The starting design is a nanobody set against a YdhG-like domain-containing protein from Bacteroidota. All structures and outcomes here are computed, so experiments might tell a different story.

Target: MTSDKDIITFLSSYSEKVTADALLLRKLLFAHLPDIQEQIDLPAKMIGYCYGQKYAELICMLIPSKKGLKLSFNRGSSLPDPDKLLQGTGKISRYVEIEGENEINSPQLKRLLAAALEAYRALK

Starting nanobody: QLQLVESGGGLVQAGGSLRLSCTASGSTFGMGWFRQGPGKEREFVAYIRWYDGSTYYADSVKGRFTISRDNAKNTLYLQMNSLKSEDTAVYYCAARSLERIFSLVWGKGTRVTVSS

Computed backbone of the complex, before any changes:
């Protein structure tokens, strides 16, 4: 079980803005993904949001960097994305570039999270 | 079971170069290199992130080592240039399987010795 202290420690090497946005995004994820589990991955420098330990059970990943913050979706290429939030050229993964509070609080991001949760549940 | 097989280690003079390879037997969710020098703990060297192919390096190797991946061959590489005696170590390939994404699978390692 990942604690708030572990999250703060993980984020401590990033800028104050990246840290603030990451914490806000984290609150959004818990609010919209019921019973989601949180797992720090130090070698990959990411925080996974998952219902289990398999790749198919990972809903999204919060990925900070020196310049910003991304929210990555493992099967993003197959998600409905009518608002065209998803970027990237990977075979199956896509990401949303998080530029700040406006994107985090947007209805568009909330719809994308709902779509990701629905896609996961349909595979069960 | 995901299997990782490293190759390319050997004896090299300081200032020289080596290229390590690591072939995975199945699908992976990200790969990296770690090393363990004599009497030291295993330490991070380089990683290539799954979601966009971005790379990250330990400060001690930045500018001298380059990690890359050939997805068609399911093979990870580490190009090591300007080698120093401090780089002497067993180098381990590490990867994540789709069945346990938060645990690293390790290769057996390949030894690199940098002589002065």
């Amino acid at each position: 079980m990942t604690s708030d202290k572990d999250i703060i420690t993980f984020l401590s090497s990033y800028s104050e803005k990246v840290t603030a946005d990451a914490l806000l995004l984290r609150k959004l994820l818990f609010a919209h993904l019921p019973d989601i589990q949180e797992q720090i991955d130090l070698p990959a420098k990411m925080i996974g949001y998952c219902y289990g330990q398999k790749y198919a059970e990972l809903i999204c990943m919060l990925i900070p960097s020196k310049k910003g913050l991304k929210l990555s979706f493992n099967r993003g290429s197959s998600l409905p994305d009518p608002d065209k939030l998803l970027q990237g050229t990977g075979k199956i993964s896509r990401y949303v570039e998080i530029e700040g509070e406006n994107e985090i609080n947007s209805p568009q991001l909330k719809r994308l999270l709902a779509a990701a949760l629905e896609a996961y549940r349909a595979l069960k | 079971q995901l299997q990782l097989v490293e190759s390319g280690g050997g004896l090299v003079q300081a200032g020289g170069s080596l290229r390590l390879s690591c072939t995975a037997s199945g699908s992976t969710f990200g790969m990296g290199w770690f090393r363990q020098g004599p009497g030291k703990e295993r330490e991070f060297v380089a990683y290539i992130r799954w979601y966009d192919g971005s790379t990250y390096y330990a400060d001690s190797v930045k500018g001298r080592f380059t990690i890359s991946r050939d997805n068609a061959k399911n093979t990870l590489y580490l190009q090591m240039n300007s080698l120093k005696s401090e780089d002497t170590a067993v180098y381990y390939c590490a990867a994540r399987s789709l069945e346990r994404i938060f645990s690293l699978v390790w290769g057996k390692g390949t030894r690199v010795t940098v002589s002065s």

Numbering runs sequentially along each chain, following no antibody scheme. In the binder's third loop, CDR3, Arg96 and Glu99 form salt bridges with target Asp41 and Lys54. Leu98 and Ile101 make backbone hydrogen bonds with target Tyr55 and Gln53, and Phe102 lies on the target's strands. Around CDR2, binder Tyr47, Arg49 and Tyr56 meet target Ala44 and Lys45, while Tyr51 and Asp52 reach target Ile63, Ser93 and Lys70. Phe29 of CDR1 rests on target Tyr55.

Q: What does Phe102Ser do in the first round?

A: It brings a large predicted loss. The ring covers target Gln39, Asp41, Gly48 and Cys50, a surface serine is probably too small to fill. The variant cannot be placed reliably.

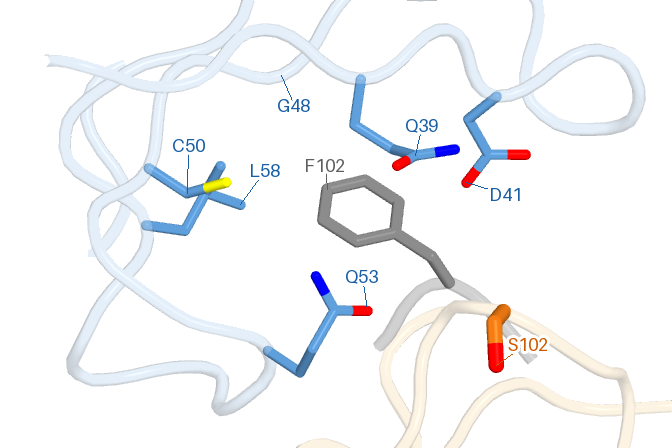
Phe102Ser near target Gln39, Asp41 and Cys50, with the old side chain gray, the new one orange and target residues blue. Throughout, dashed lines are the polar contacts of just the one model drawn; the text follows the consensus of the predictions, so the two can differ.

Q: And Phe102Asn?

A: It ranks worse than the start, with an uncertain pose. Asparagine is larger than serine, but its polar amide seems a poor substitute for a broad, nonpolar ring.

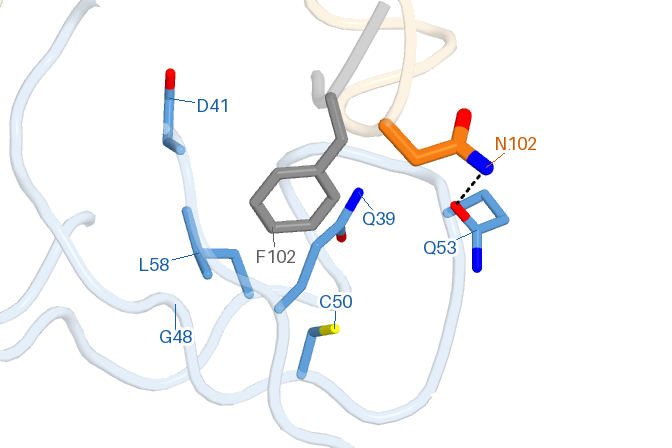
Phe102Asn beside target Gln39, Gly48 and Cys50.

Q: How does Arg96Met fare?

A: Predicted affinity is lower. Methionine is long but uncharged, so it cannot keep the salt bridge to target Asp41. That is the likely cost, though no dependable structure shows it.

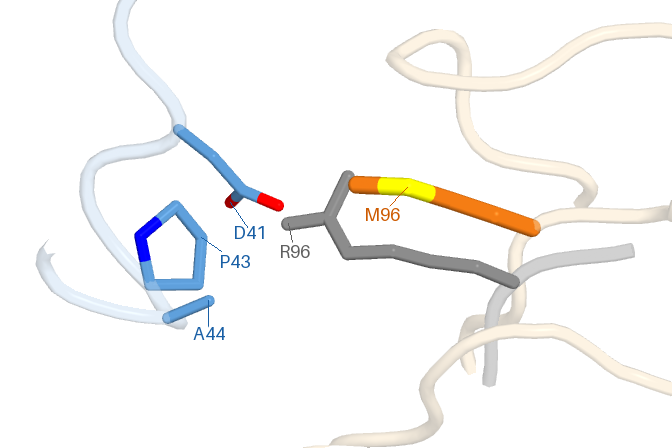
Arg96Met with target Asp41, Pro43 and Ala44.

Q: What comes of Tyr47Arg + Asp52Gly?

A: The pair scores below the start, and its placement is unclear. It removes both a ring lying on target Ala44 and an acid paired with target Lys70. Either could matter.

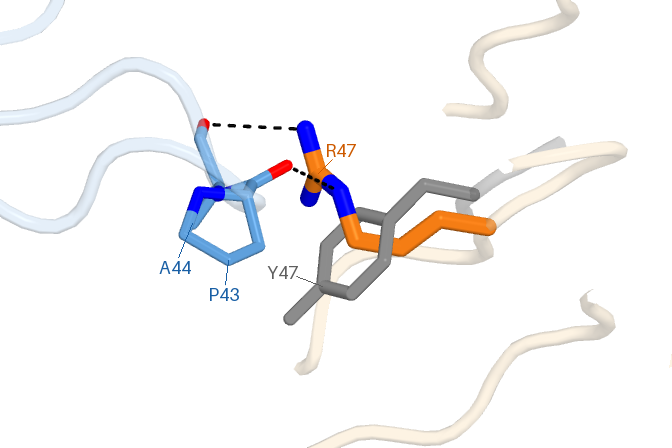
Tyr47Arg near target Pro43 and Ala44.

Q: What about Ile101Leu?

A: It is predicted to bind more weakly. Isoleucine fits against target Gln53, Lys54, Tyr55 and Leu58. Leucine is similarly nonpolar but branches farther from the backbone, so shape may be responsible; the modelled pose is too doubtful to say.

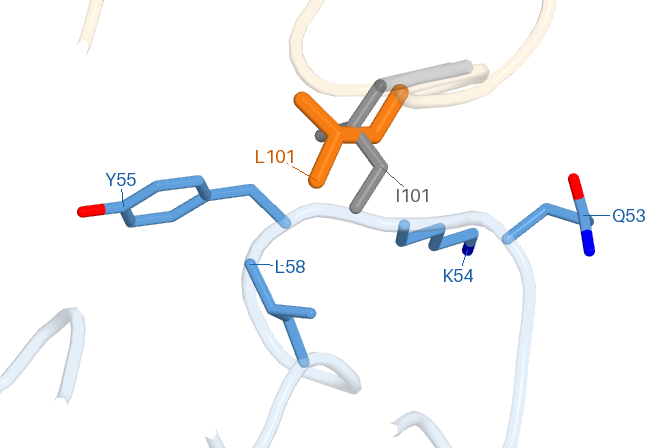
Ile101Leu among target Gln53, Lys54, Tyr55 and Leu58.

Q: Where does Tyr47Asn + Phe102Tyr land?

A: It ranks worse, leaving the start as the running best. The binder gives up its ring on target Ala44 and adds a hydroxyl to the ring facing the strands. With two changes and no trustworthy pose, the cause stays open.

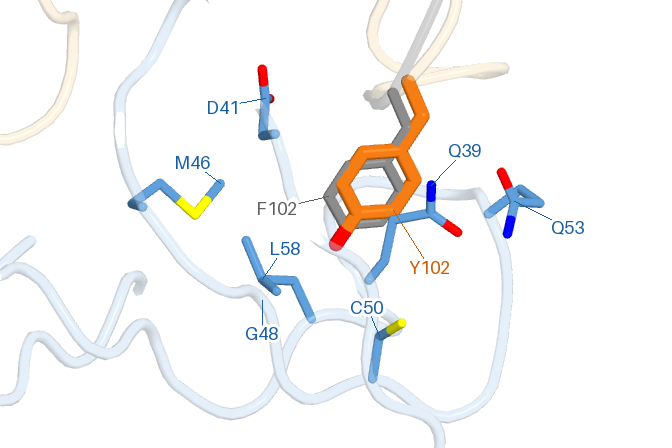
Phe102Tyr beside target Gln39, Asp41, Met46 and Cys50.

Q: What happens with Tyr56Leu?

A: It gives a large predicted gain and becomes the running best. On the strand after CDR2, tyrosine touches and hydrogen-bonds to target Lys45. Leucine drops that bond but lies against both Ala44 and Lys45. Elsewhere, binder Phe44, Arg49 and Trp50 gain packing with target Pro43, Ala44 and Asn74, respectively. A compact nonpolar side chain may let this whole face settle closer.

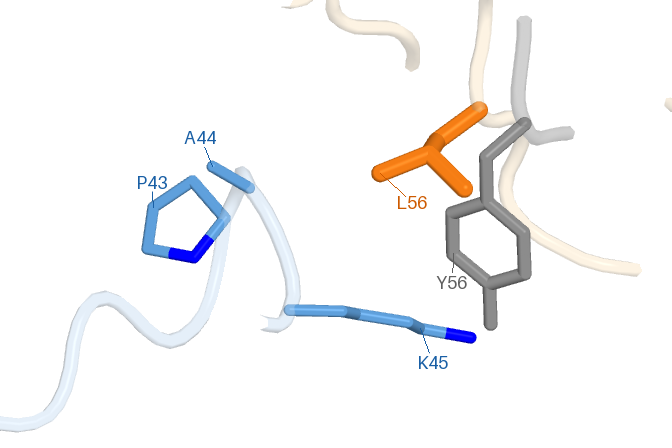
Tyr56Leu with target Pro43, Ala44 and Lys45.

Q: With Leu56 carried forward, what does Arg49Glu + Leu98Met do?

A: Predicted affinity is far lower, and no clear binding arrangement emerges. Arg49 hydrogen-bonds to the backbone of target Ala44 and leans on Ala44 and Met46. Glutamate is shorter and cannot donate that bond. Leu98 sits on target Tyr55, however, so its replacement may contribute.

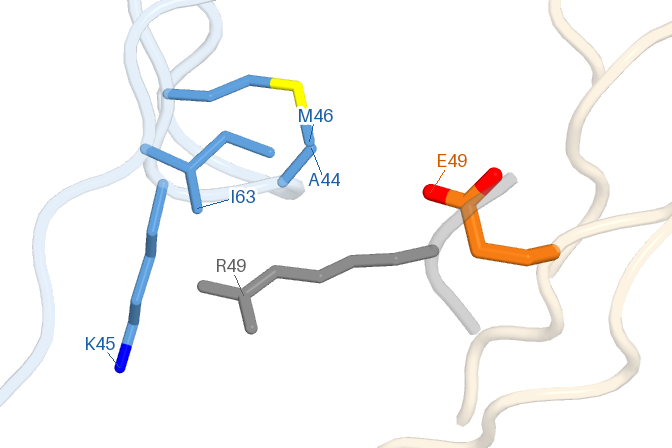
Arg49Glu near target Ala44, Lys45 and Met46.

Q: How does Tyr47Trp compare?

A: It is predicted to bind more tightly and is kept. Both rings rest on Pro43 and Ala44 in a target helix, and binder Arg96 now also presses against target Asp41. The larger indole may cover this nonpolar patch more fully, although its partners are unchanged.

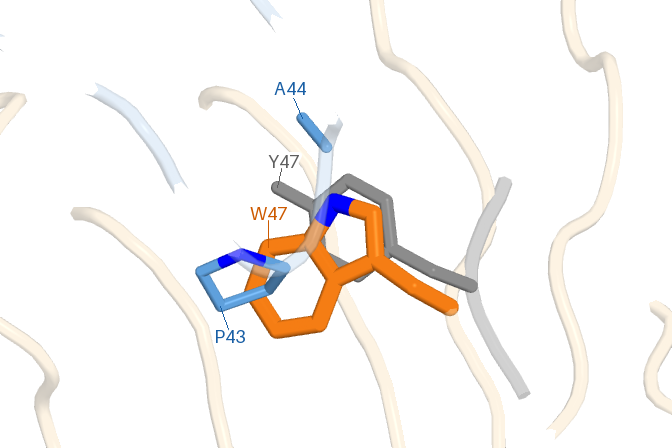
Tyr47Trp beside target Pro43 and Ala44.

Q: What follows from Phe29Asp?

A: It scores far below the running best. Here the CDR1 ring nestles among target Tyr55, Leu58 and Met61. Aspartate's position is unresolved, but burying a charge among these largely nonpolar neighbours would probably be costly.

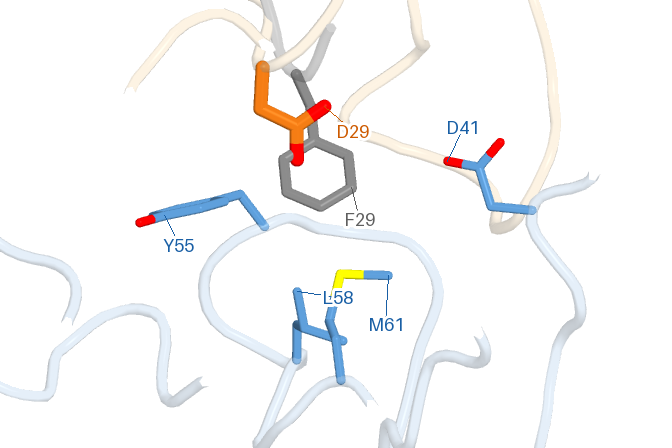
Phe29Asp with target Asp41, Tyr55, Leu58 and Met61.

Q: And Arg96Tyr?

A: It ranks about level and is not carried forward. Tyrosine still lies against target Asp41, replacing the salt bridge with a hydrogen bond, while binder Phe102 trades target Cys50 for Leu58 and Met61. Set beside methionine's result, this suggests Asp41 needs a polar partner, though not necessarily a charged one.

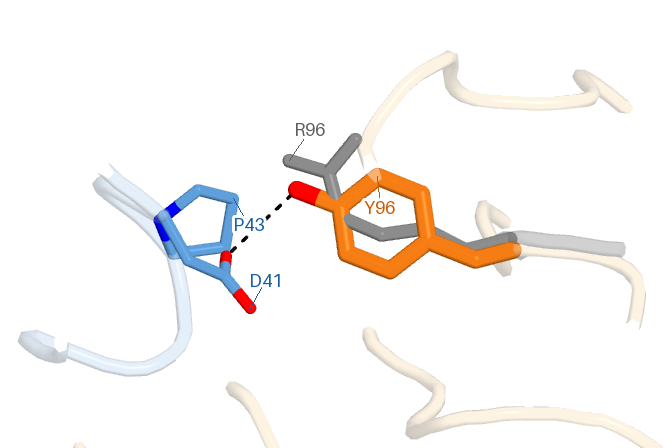
Arg96Tyr near target Asp41 and Pro43.

Q: What does Trp50Ser + Ile101Tyr bring?

A: Predicted affinity is higher, and both changes join the running best. In CDR2, Trp50 touches target Tyr55, Asn74, Ile92 and Ser93, whereas serine finds no lasting partner. Tyr101 keeps the backbone bond to target Gln53 and contact with Tyr55 and Leu58, leaves Lys54, reaches Met61 and hydrogen-bonds to Asp41. Binder Tyr51 gains target Lys70 and Tyr95, while Phe29 loses Leu58 and Met61. A ring with a polar tip plausibly suits this mixed surface, but neither change is tested alone.

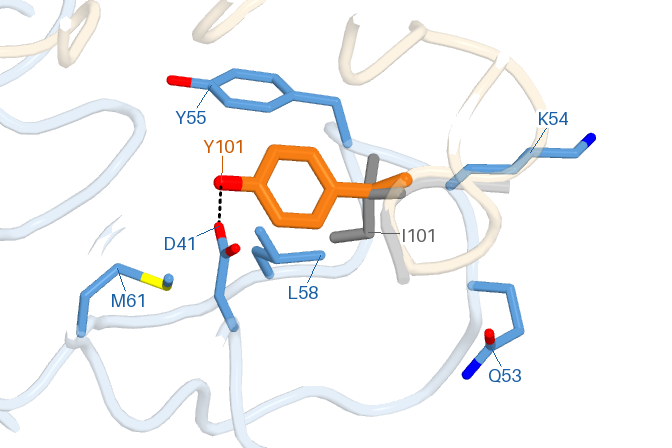
Ile101Tyr among target Asp41, Gln53, Tyr55 and Met61.

Q: How does Phe102Asn fare on this background?

A: It ranks worse. Phenylalanine spans target Gln39, Cys50, Gln53 and Leu58, while asparagine retains only Gln53. Other contacts rearrange too, but lost coverage fits both earlier single changes here.

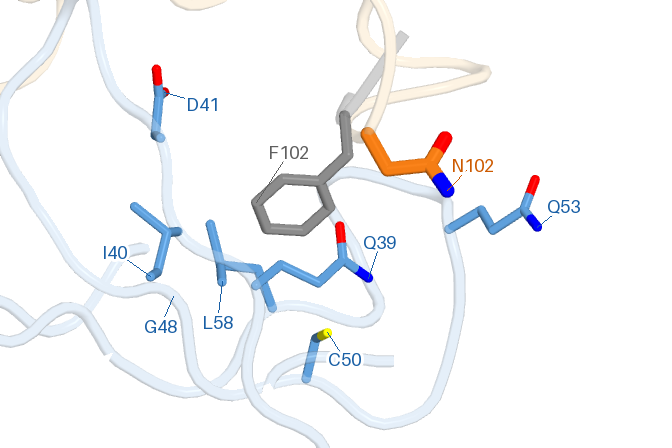
Phe102Asn with target Gln39, Cys50, Gln53 and Leu58.

Q: What about Arg49Gly + Leu98Ile?

A: The predicted loss is large, and the pose is unreliable. Glycine has no side chain to reach the target's Ala44 backbone or Met46. Isoleucine's branching might also disturb the backbone bond from position 98 to target Tyr55, and this round cannot separate the two.

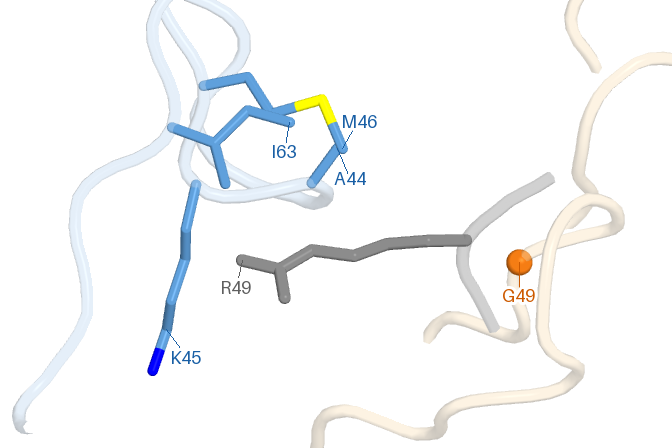
Arg49Gly beside target Ala44, Met46 and Ile63.

Q: Where does Arg96Thr + Tyr101Trp land?

A: It scores far below the running best. Threonine makes no consistent target contact. Tryptophan spreads widely, reaching target Gln39, Gly48 and Cys50 and bonding to the Gly52 backbone. Yet both positions lose their bonds to target Asp41, which may outweigh the added contact.

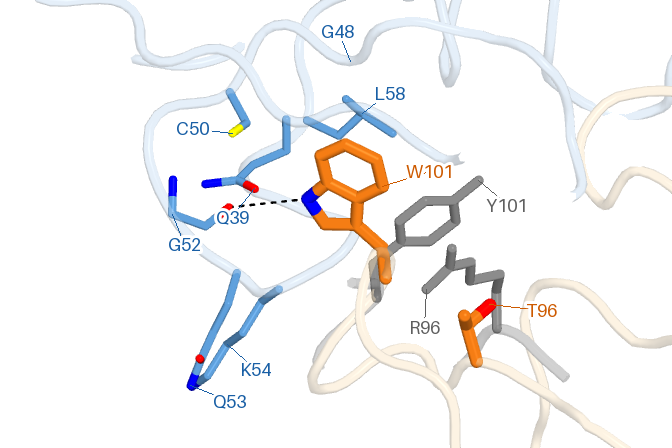
Arg96Thr + Tyr101Trp with target Gln39, Cys50, Gly52 and Gln53.

Q: What happens with Phe29Met + Arg49Asp?

A: The pair is predicted to bind far more weakly. Methionine still meets target Tyr55, but aspartate loses arginine's hold on Ala44 and Met46. The binder shifts, its Trp47 leaving target Ala44 and its Phe34 leaving Pro43. The contacts point to position 49, though that change is not isolated.

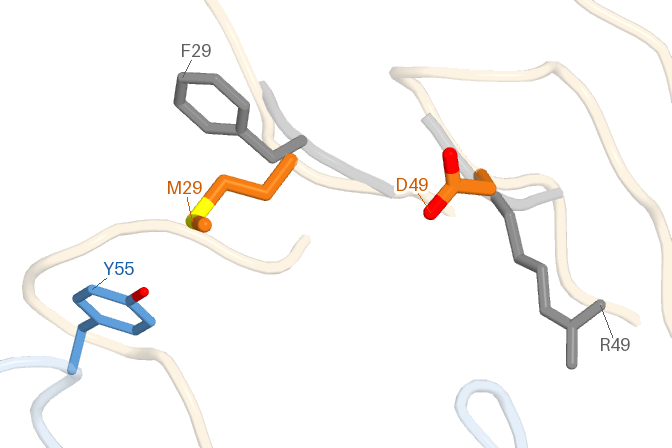
Phe29Met + Arg49Asp with target Tyr55, the old binder overlaid on the new pose.

The best design overall carries Tyr47Trp + Trp50Ser + Tyr56Leu + Ile101Tyr. It ranks far better than the start, and its interface is modelled with confidence.

Final nanobody: QLQLVESGGGLVQAGGSLRLSCTASGSTFGMGWFRQGPGKEREFVAWIRSYDGSTLYADSVKGRFTISRDNAKNTLYLQMNSLKSEDTAVYYCAARSLERYFSLVWGKGTRVTVSS

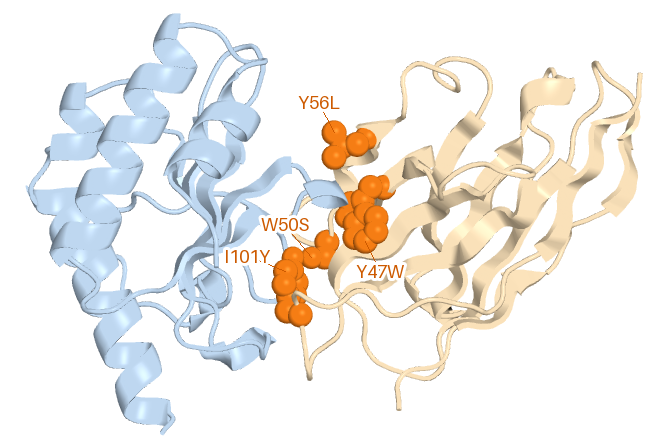
The whole final complex, with the target pale blue, the binder pale orange and side chains that differ from the start as orange spheres.

The predictions favor nonpolar cover around target Pro43, Ala44 and Lys45, with a compact leucine at binder position 56 and a broad tryptophan at 47. They favor phenylalanine at 102, over target Gln39 and Cys50, and at 29, against Tyr55. Target Asp41 appears to want polar partners: arginine or tyrosine at 96, and tyrosine at 101, whose gain is seen only together with Ser50. The favored design also keeps Arg49 reaching the target's Ala44 backbone, along with backbone bonds from 98 and 101 to target Tyr55 and Gln53.

The predictions disfavor small polar residues at binder position 102, an acid at 29, methionine at 96 and leucine at 101. Every variant replacing Arg49 ranks far worse, though always alongside another change. Extra bulk alone brings no assured predicted gain, so the safer choice is a side chain that fits its patch while preserving the bonds to target Asp41 and Ala44.